Substitutions in a minibinder designed against a DUF1850 domain-containing protein

A tryptophan on a β-strand, flanked by other aromatic side chains and polar loops, marks the site addressed here on a DUF1850 domain-containing protein from Pseudomonadota. All structures and outcomes below are computed, and none has been measured.

Target sequence: MLGALGVCLSLAAAPGVPPRFVPVRAFTLAWTHSIEKIRWEEDYTVRSGPDGRPVLVPGQARILGSGAGMEPPPDATLRPDGWYVYQPRTGPLDELRLSRSPYTADYDWCAGGRCEPMRGIMPTDGDVTLLRPCRAPREAAGPAAARGAGTGPAASLATHRRRSRPQSPAGAPASGT

Starting binder, 74 residues: MEELKELVEKYKSGKITAKEFVKLAVEKGIGDSSEEKALKEMSKKYKENKNLTFIQIEKLADKYVQMYLKLKKQ

The predicted pose of the binder on its target:
Amino acid sequence: MLGALGVCLSLAAAPGVPPRFVPVRAFTLAWTHSIEKIRWEEDYTVRSGPDGRPVLVPGQARILGSGAGMEPPPDATLRPDGWYVYQPRTGPLDELRLSRSPYTADYDWCAGGRCEPMRGIMPTDGDVTLLRPCRAPREAAGPAAARGAGTGPAASLATHRRRSRPQSPAGAPASGT
Amino acid sequence: MEELKELVEKYKSGKITAKEFVKLAVEKGIGDSSEEKALKEMSKKYKENKNLTFIQIEKLADKYVQMYLKLKKQ
Repeated sequence: MLGALGVCLSLAAAPGVPPRFVPVRAFTLAWTHSIEKIRWEEDYTVRSGPDGRPVLVPGQARILGSGAGMEPPPDATLRPDGWYVYQPRTGPLDELRLSRSPYTADYDWCAGGRCEPMRGIMPTDGDVTLLRPCRAPREAAGPAAARGAGTGPAASLATHRRRSRPQSPAGAPASGT
Repeated sequence: MEELKELVEKYKSGKITAKEFVKLAVEKGIGDSSEEKALKEMSKKYKENKNLTFIQIEKLADKYVQMYLKLKKQ
């Protein structure tokens, strides 16, 4: 039984620091240039790859502004609101190596329609933060779930049972307004 | 310092792109973080910098400019 997809953040130079799991299937990495104030945004989704390993799938990328040496890709389309938009040509990725040097502004992390500095979800040591698609650890109730699957005479019945205690979906409809 | 100065001047004048700037800086040993070490090992292949996203390239380029500016002041 595989955990839910998400993102794991860790410090490349400090492997003793535990990774942080972030339970999102989609996020945007953003960064604003220290001086030119050009802003980049890169969208990602987390998917299961062909062999079951999690992968990052690049989505749309966007750039607001331009400058010498910082021109948008030639295939970018300029939107009326001033953003250049393009689709990165990279395929699925196993990791992103994020330089979080104190010489530059930190990355912004954007998910669920909100952006925050990445230091708020994973403090930096001034070196590389590794961002990897990953799965959450299973709940600590694993022995009970494993025994249920192994002890039932009809394992198919055990596998169809839900272990979660759902909030009554019928009892908590949006109509509770 | 002189190697970094030359690269920064080429980059700021537009003679080289951010991607070229980062590649050359890594090859010359500017920066010694784990990222630069990994990129230096990959630079022996014709595909170096092809796996970096636009943000990654631009952020490293800005790092090297800021390093130069701080070193020049001290």

That tryptophan is the target's Trp31, and binder helix 4 lies against it through Ile55, Lys59 and Asp62. Each trial is compared with the baseline, the best design so far.

Trial 1. Ala18Met/Lys59Ile is predicted to impair binding severely. Ala18, in helix 2, only grazes target Gly69. Lys59, in helix 4, rests against target Trp31, Asp106 and Tyr107 and hydrogen-bonds to Thr104 and the backbones of Ser99 and Ala105. Isoleucine cannot make those side-chain bonds, a plausible cost, but the variant has no reliable pose and neither substitution is isolated.

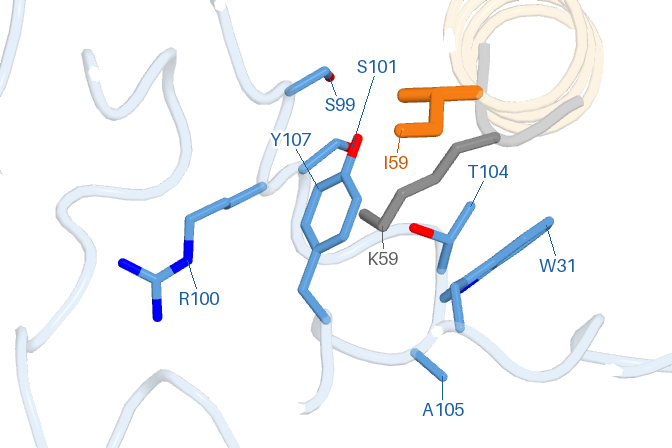
Lys59Ile overlaid on the earlier pose near target Trp31, Ser99, Thr104 and Tyr107, with the old side chain gray, the new one orange and target residues blue. Throughout, dashed lines are the polar contacts of just the one model drawn; the description keeps to bonds found in a majority of the models.

Trial 2. With Ala18Leu/Gln66Leu, predicted affinity is much lower. Leucine adds bulk beside target Gly69 and replaces the helix 4 amide that lies against target Tyr103. The model cannot place this binder with confidence, so the cause is unresolved.

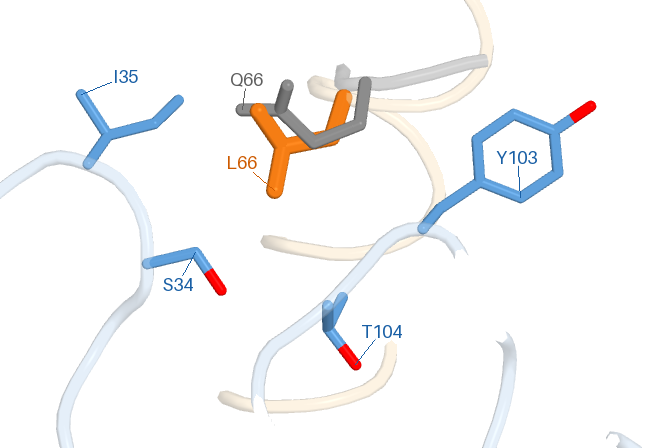
Gln66Leu near target Ile35, Tyr103 and Thr104.

Trial 3. Glu35Leu/Met67Ser is computed to be strongly unfavorable. Loop residue Glu35 brushes target Arg97, Asp127 and Val128, while Met67 in helix 4 contacts target Tyr103. Losing either the charge or the long nonpolar side chain could matter, but no dependable pose emerges.

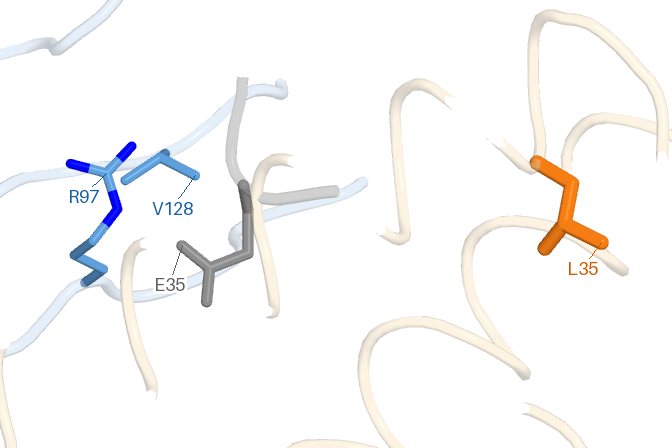
Glu35Leu overlaid on the earlier pose beside target Arg97 and Val128.

Trial 4. Predicted affinity is lower for Ala38Asn/Gln66His. Position 38, in helix 3, has no persistent target contact before or after, and His66 meets target Tyr103 as glutamine does. These contacts do not explain the decline.

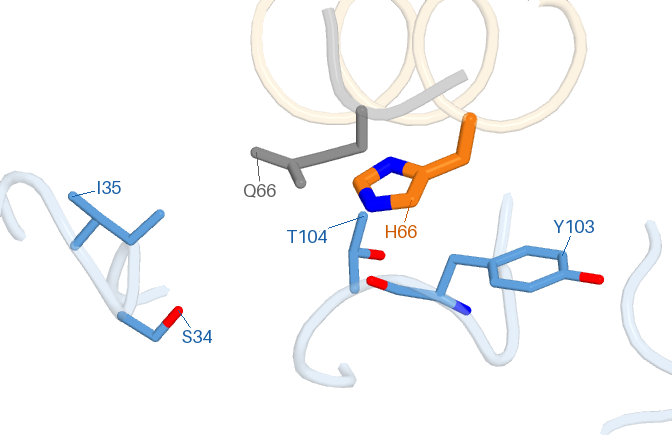
Gln66His near target Ile35, Tyr103 and Thr104.

Trial 5. Lys59Phe is predicted to impair binding. The pose becomes uncertain, and this single substitution ties the loss to position 59. A phenyl ring might suit target Trp31 and Tyr107, but it probably cannot compensate for the ammonium group that donates hydrogen bonds to the neighboring loop.

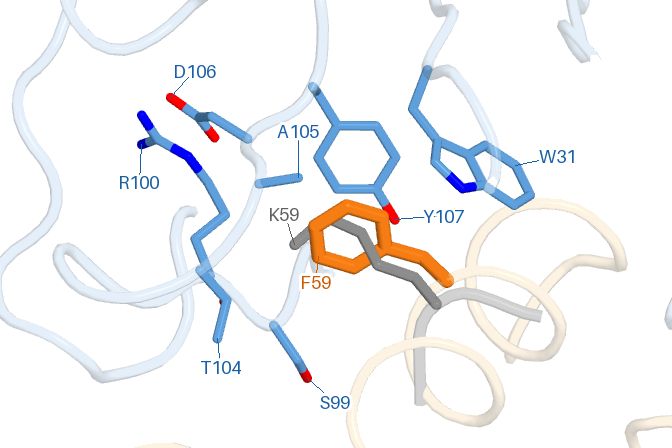
Lys59Phe among target Trp31, Ser99, Thr104, Ala105 and Tyr107.

Trial 6. The combination Ser33Phe/Ala38Leu/Phe54Asp/Lys63Ile is computed to be unfavorable. Neither Phe33, in a loop, nor Leu38 holds a target contact. At the start of helix 4, Asp54 gives up phenylalanine's contact with target Pro73 and the backbone bond to Glu42. Further along, Ile63 keeps target Ser101 but trades Tyr103 for Ser99 and Thr104. Binder Lys59 also loses its bond to target Ser99, and no one substitution can be blamed.

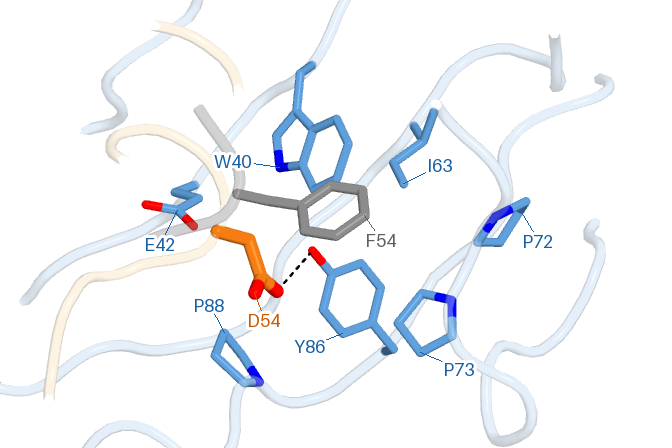
Phe54Asp near target Trp40, Glu42, Pro73 and Tyr86.

Trial 7. Thr53His lowers predicted affinity. Thr53, in the loop before helix 4, hydrogen-bonds to target Glu42, which histidine scarcely reaches. Binder Gln56 and Lys59 lose bonds to the backbones of target Arg97 and Ser99, despite new contacts elsewhere. The small hydroxyl side chain may help seat the whole helix.

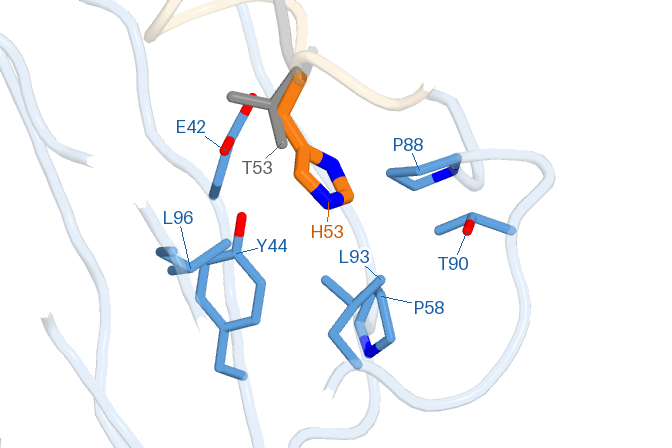
Thr53His near target Glu42, Tyr44 and Leu96.

Trial 8. Phe54Asp alone is predicted to improve binding. Aspartate gives up target Pro73 but now retains the backbone bond to Glu42, contacts Trp40 and hydrogen-bonds to Tyr86. That new bond may outweigh repulsion from nearby Glu42. The failure of this substitution to help in trial 6 evidently depends on its companions. This variant becomes the baseline.

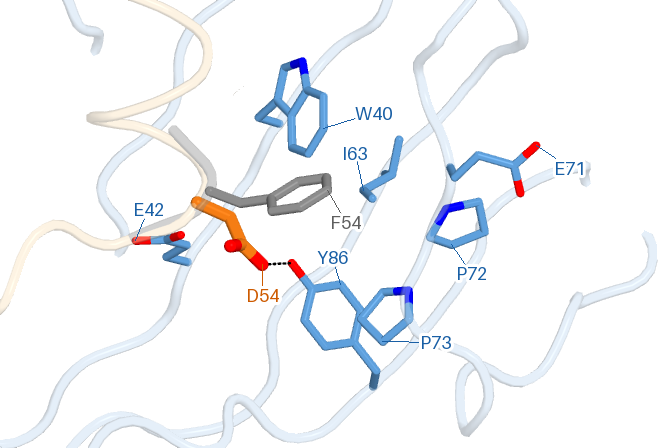
Phe54Asp beside target Trp40, Glu42, Pro73 and Tyr86.

Trial 9. Glu36Asp/Lys63Leu is computed to be strongly favorable. Loop residue Glu36 has no lasting target contact, whereas the shorter aspartate hydrogen-bonds to target Ser101 and lies against Tyr103. Leu63 keeps target Ser101 and exchanges Tyr103 for Thr104. Binder Ala38 now meets target Ser99 and Ser101, and binder Ala18 forms a backbone-to-backbone bond with target Gly69. The pair may allow a closer fit, though their shares cannot be separated. Both are carried forward.

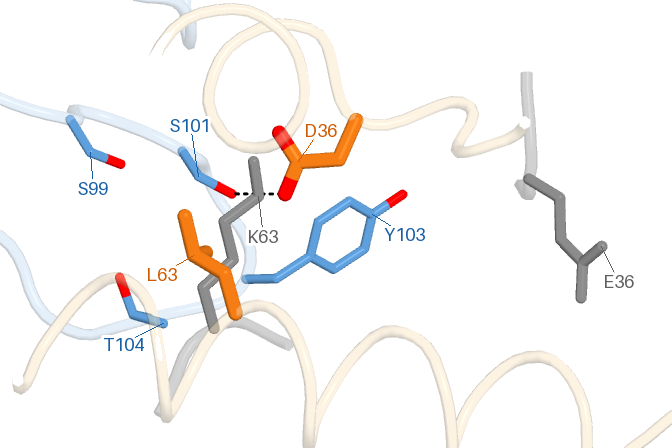
Lys63Leu and Glu36Asp beside target Ser99, Ser101, Tyr103 and Thr104.

Trial 10. For Ala18Leu, predicted affinity is lower. Leucine touches target Gly69 and Met70, but the backbone bond to Gly69 disappears. The larger side chain probably holds the two main chains apart.

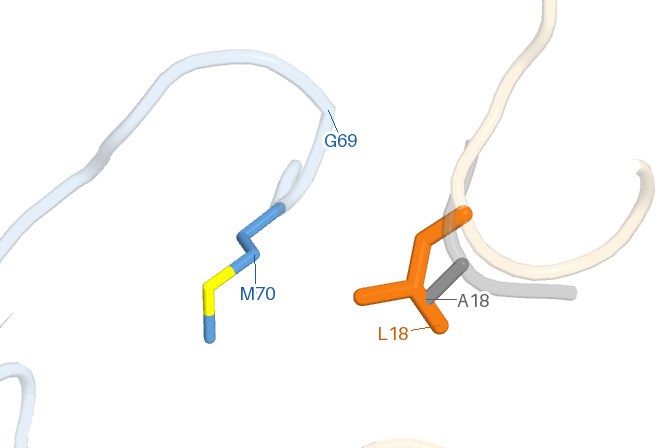
Ala18Leu beside target Gly69 and Met70.

Trial 11. Tyr11Asp/Asp36Glu/Glu58Phe/Lys70His is predicted to impair binding greatly. In helix 1, Asp11 barely reaches target Gly69, against which tyrosine rests. Glu36 forfeits target Ser101 and Tyr103, consistent with a preference for the shorter acid. In helix 4, Phe58 keeps target Trp40 and Met70 but loses Trp31, while His70 preserves a hydrogen bond to target Tyr103. Any of these losses could contribute.

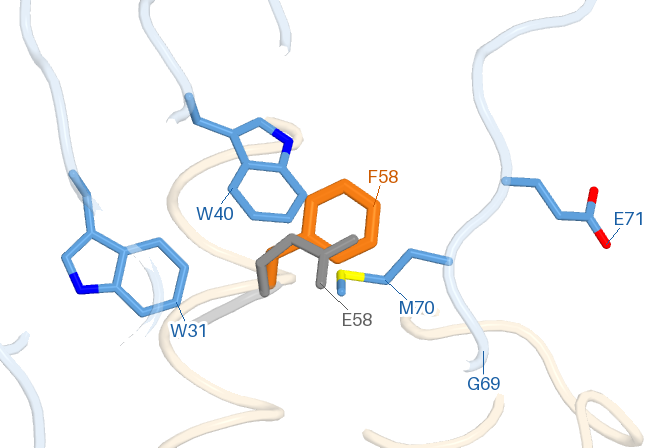
Glu58Phe near target Trp31, Trp40 and Met70.

Trial 12. Predicted affinity is higher with Leu24Glu/Ser33Ile/Lys45His/Leu52Phe. In helix 3, Lys45 sits against the like-charged target Arg97, and the mostly neutral histidine keeps that contact, plausibly with less repulsion. Position 24 in helix 2 and position 33 make no stable target contact, and loop residue Phe52 just grazes target Thr90. No substitution is isolated, and all four enter the baseline.

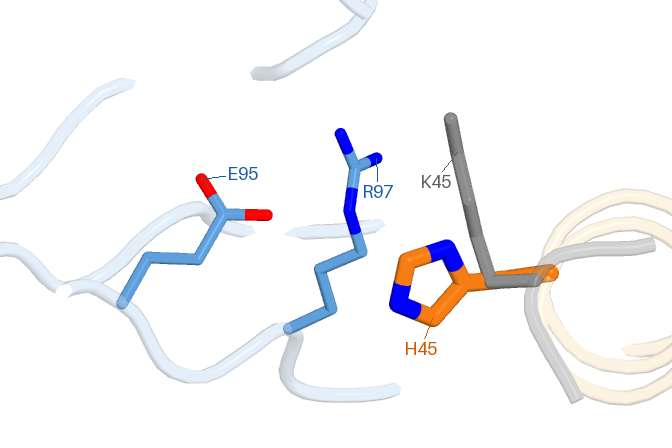
Lys45His near target Glu95 and Arg97.

Trial 13. Lys59Tyr is computed to be unfavorable. Tyrosine retains contact with target Trp31 and Tyr107 and bonds to the backbones of Ser99 and Ser101, but the bonds to Thr104 and Ala105 vanish. A neutral hydroxyl seems a poorer match for this cluster of acceptors than lysine's charged tip.

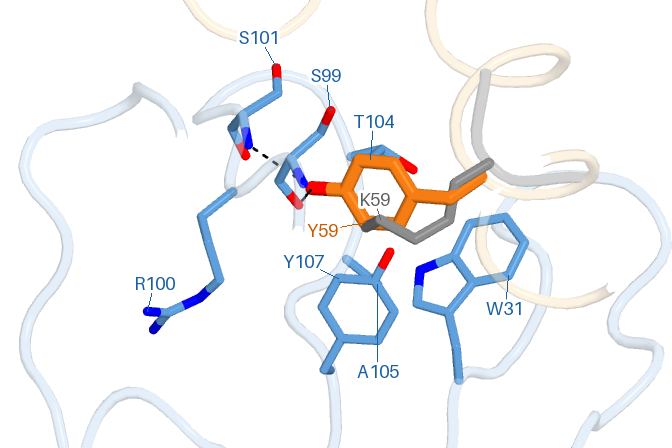
Lys59Tyr among target Trp31, Ser99, Ser101, Thr104, Ala105 and Tyr107.

Trial 14. Tyr11Arg/Lys37Met/Met42Gln/Lys59Gln is predicted to impair binding. Arg11 adds a bond to the backbone of target Ala68. In helix 3, Met37 keeps contact with target Asp127 but lacks a complementary charge, and Gln42 adds bonds to target Arg97 and Ser99. Gln59 bonds to target Ser99 and Tyr107 but loses Thr104 and Ala105, and binder Ala18 loses its bond to target Gly69. These losses may outweigh the new bonds.

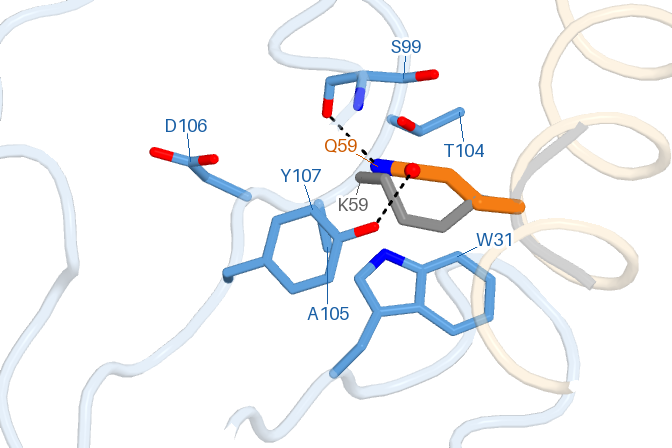
Lys59Gln among target Trp31, Ser99, Thr104, Ala105 and Tyr107.

Trial 15. Tyr11His/Ala18Leu/Lys37Arg/His45Phe gives much lower predicted affinity. All four positions disengage, 11 and 18 from target Gly69, 37 from Asp127 and 45 from Arg97. So broad a loss suggests a shifted binder, and only Ala18Leu has been computed to be unfavorable on its own.

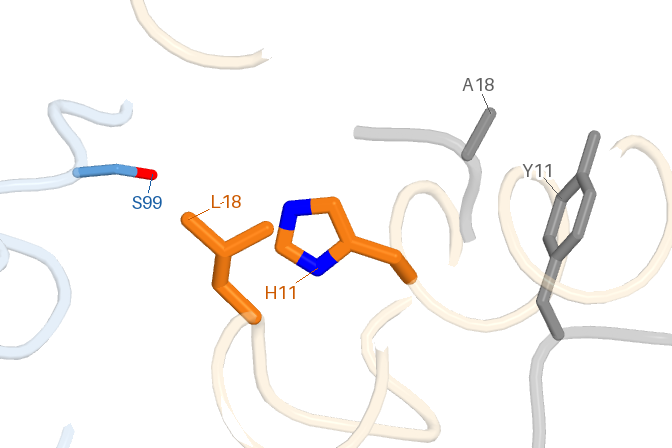
Tyr11His and Ala18Leu, with the old binder overlaid on the new pose and target Ser99 drawn.

Trial 16. Ser13Arg/Gly14Lys leaves predicted affinity essentially unchanged. Arg13, in helix 1, loses serine's faint contact with target Ala68, while Lys14 in the following loop settles against target Ala68 and Gly69. Binder Ala18 loses its backbone bond to target Gly69, and binder Asp62 loses target His33, so gains and losses may cancel. The baseline stands.

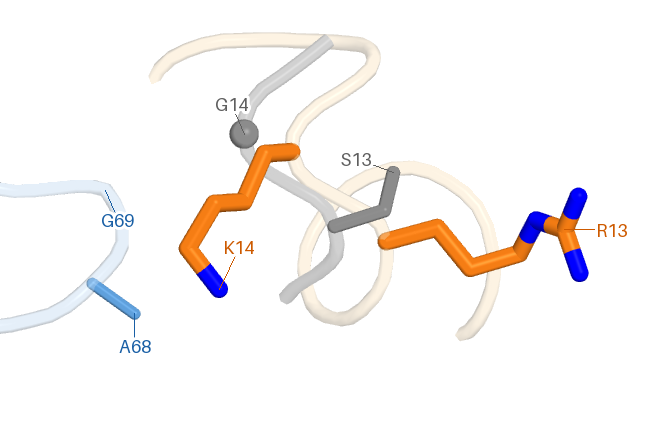
Gly14Lys and Ser13Arg near target Ala68 and Gly69.

The best design overall comes from trial 12 and carries Leu24Glu/Ser33Ile/Glu36Asp/Lys45His/Leu52Phe/Phe54Asp/Lys63Leu. Its interface is modelled with confidence, and its predicted affinity is much higher than that of the starting binder.

Final sequence: MEELKELVEKYKSGKITAKEFVKEAVEKGIGDISEDKALKEMSKHYKENKNFTDIQIEKLADLYVQMYLKLKKQ

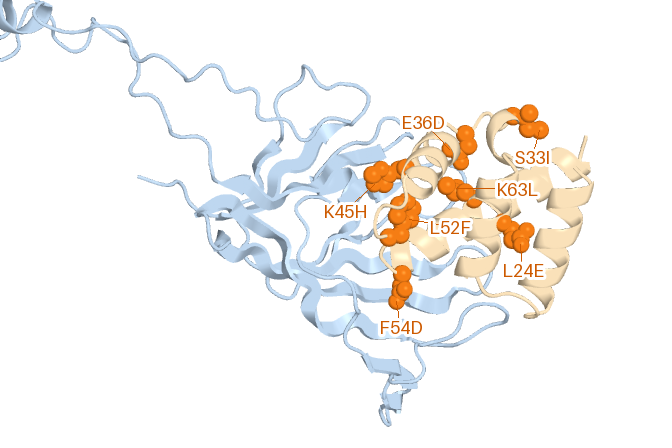
The final complex, with the target pale blue, the binder pale orange and side chains that differ from the start as orange spheres.

The predictions favor a binder anchored by helix 4. Lysine at 59 is the clearest preference, reaching past target Trp31 to bond with Ser99, Thr104 and Ala105. Ile55, Glu58 and Asp62 also cover that tryptophan, although none is varied alone. At the start of the helix, small polar residues suit the site, with Thr53 bonding to target Glu42 and Asp54 to target Tyr86.

Around the target's Ser101 and Tyr103, the predictions favor a short acid at binder position 36 together with leucine at 63. Position 18 does best as a small residue that lets its backbone approach target Gly69, and a mostly neutral histidine at 45 appears to suit target Arg97, on evidence from a combined change. They disfavor aromatic or other uncharged replacements at 59, bulk at 18 or 53, and new peripheral contacts that come at the expense of these hydrogen bonds.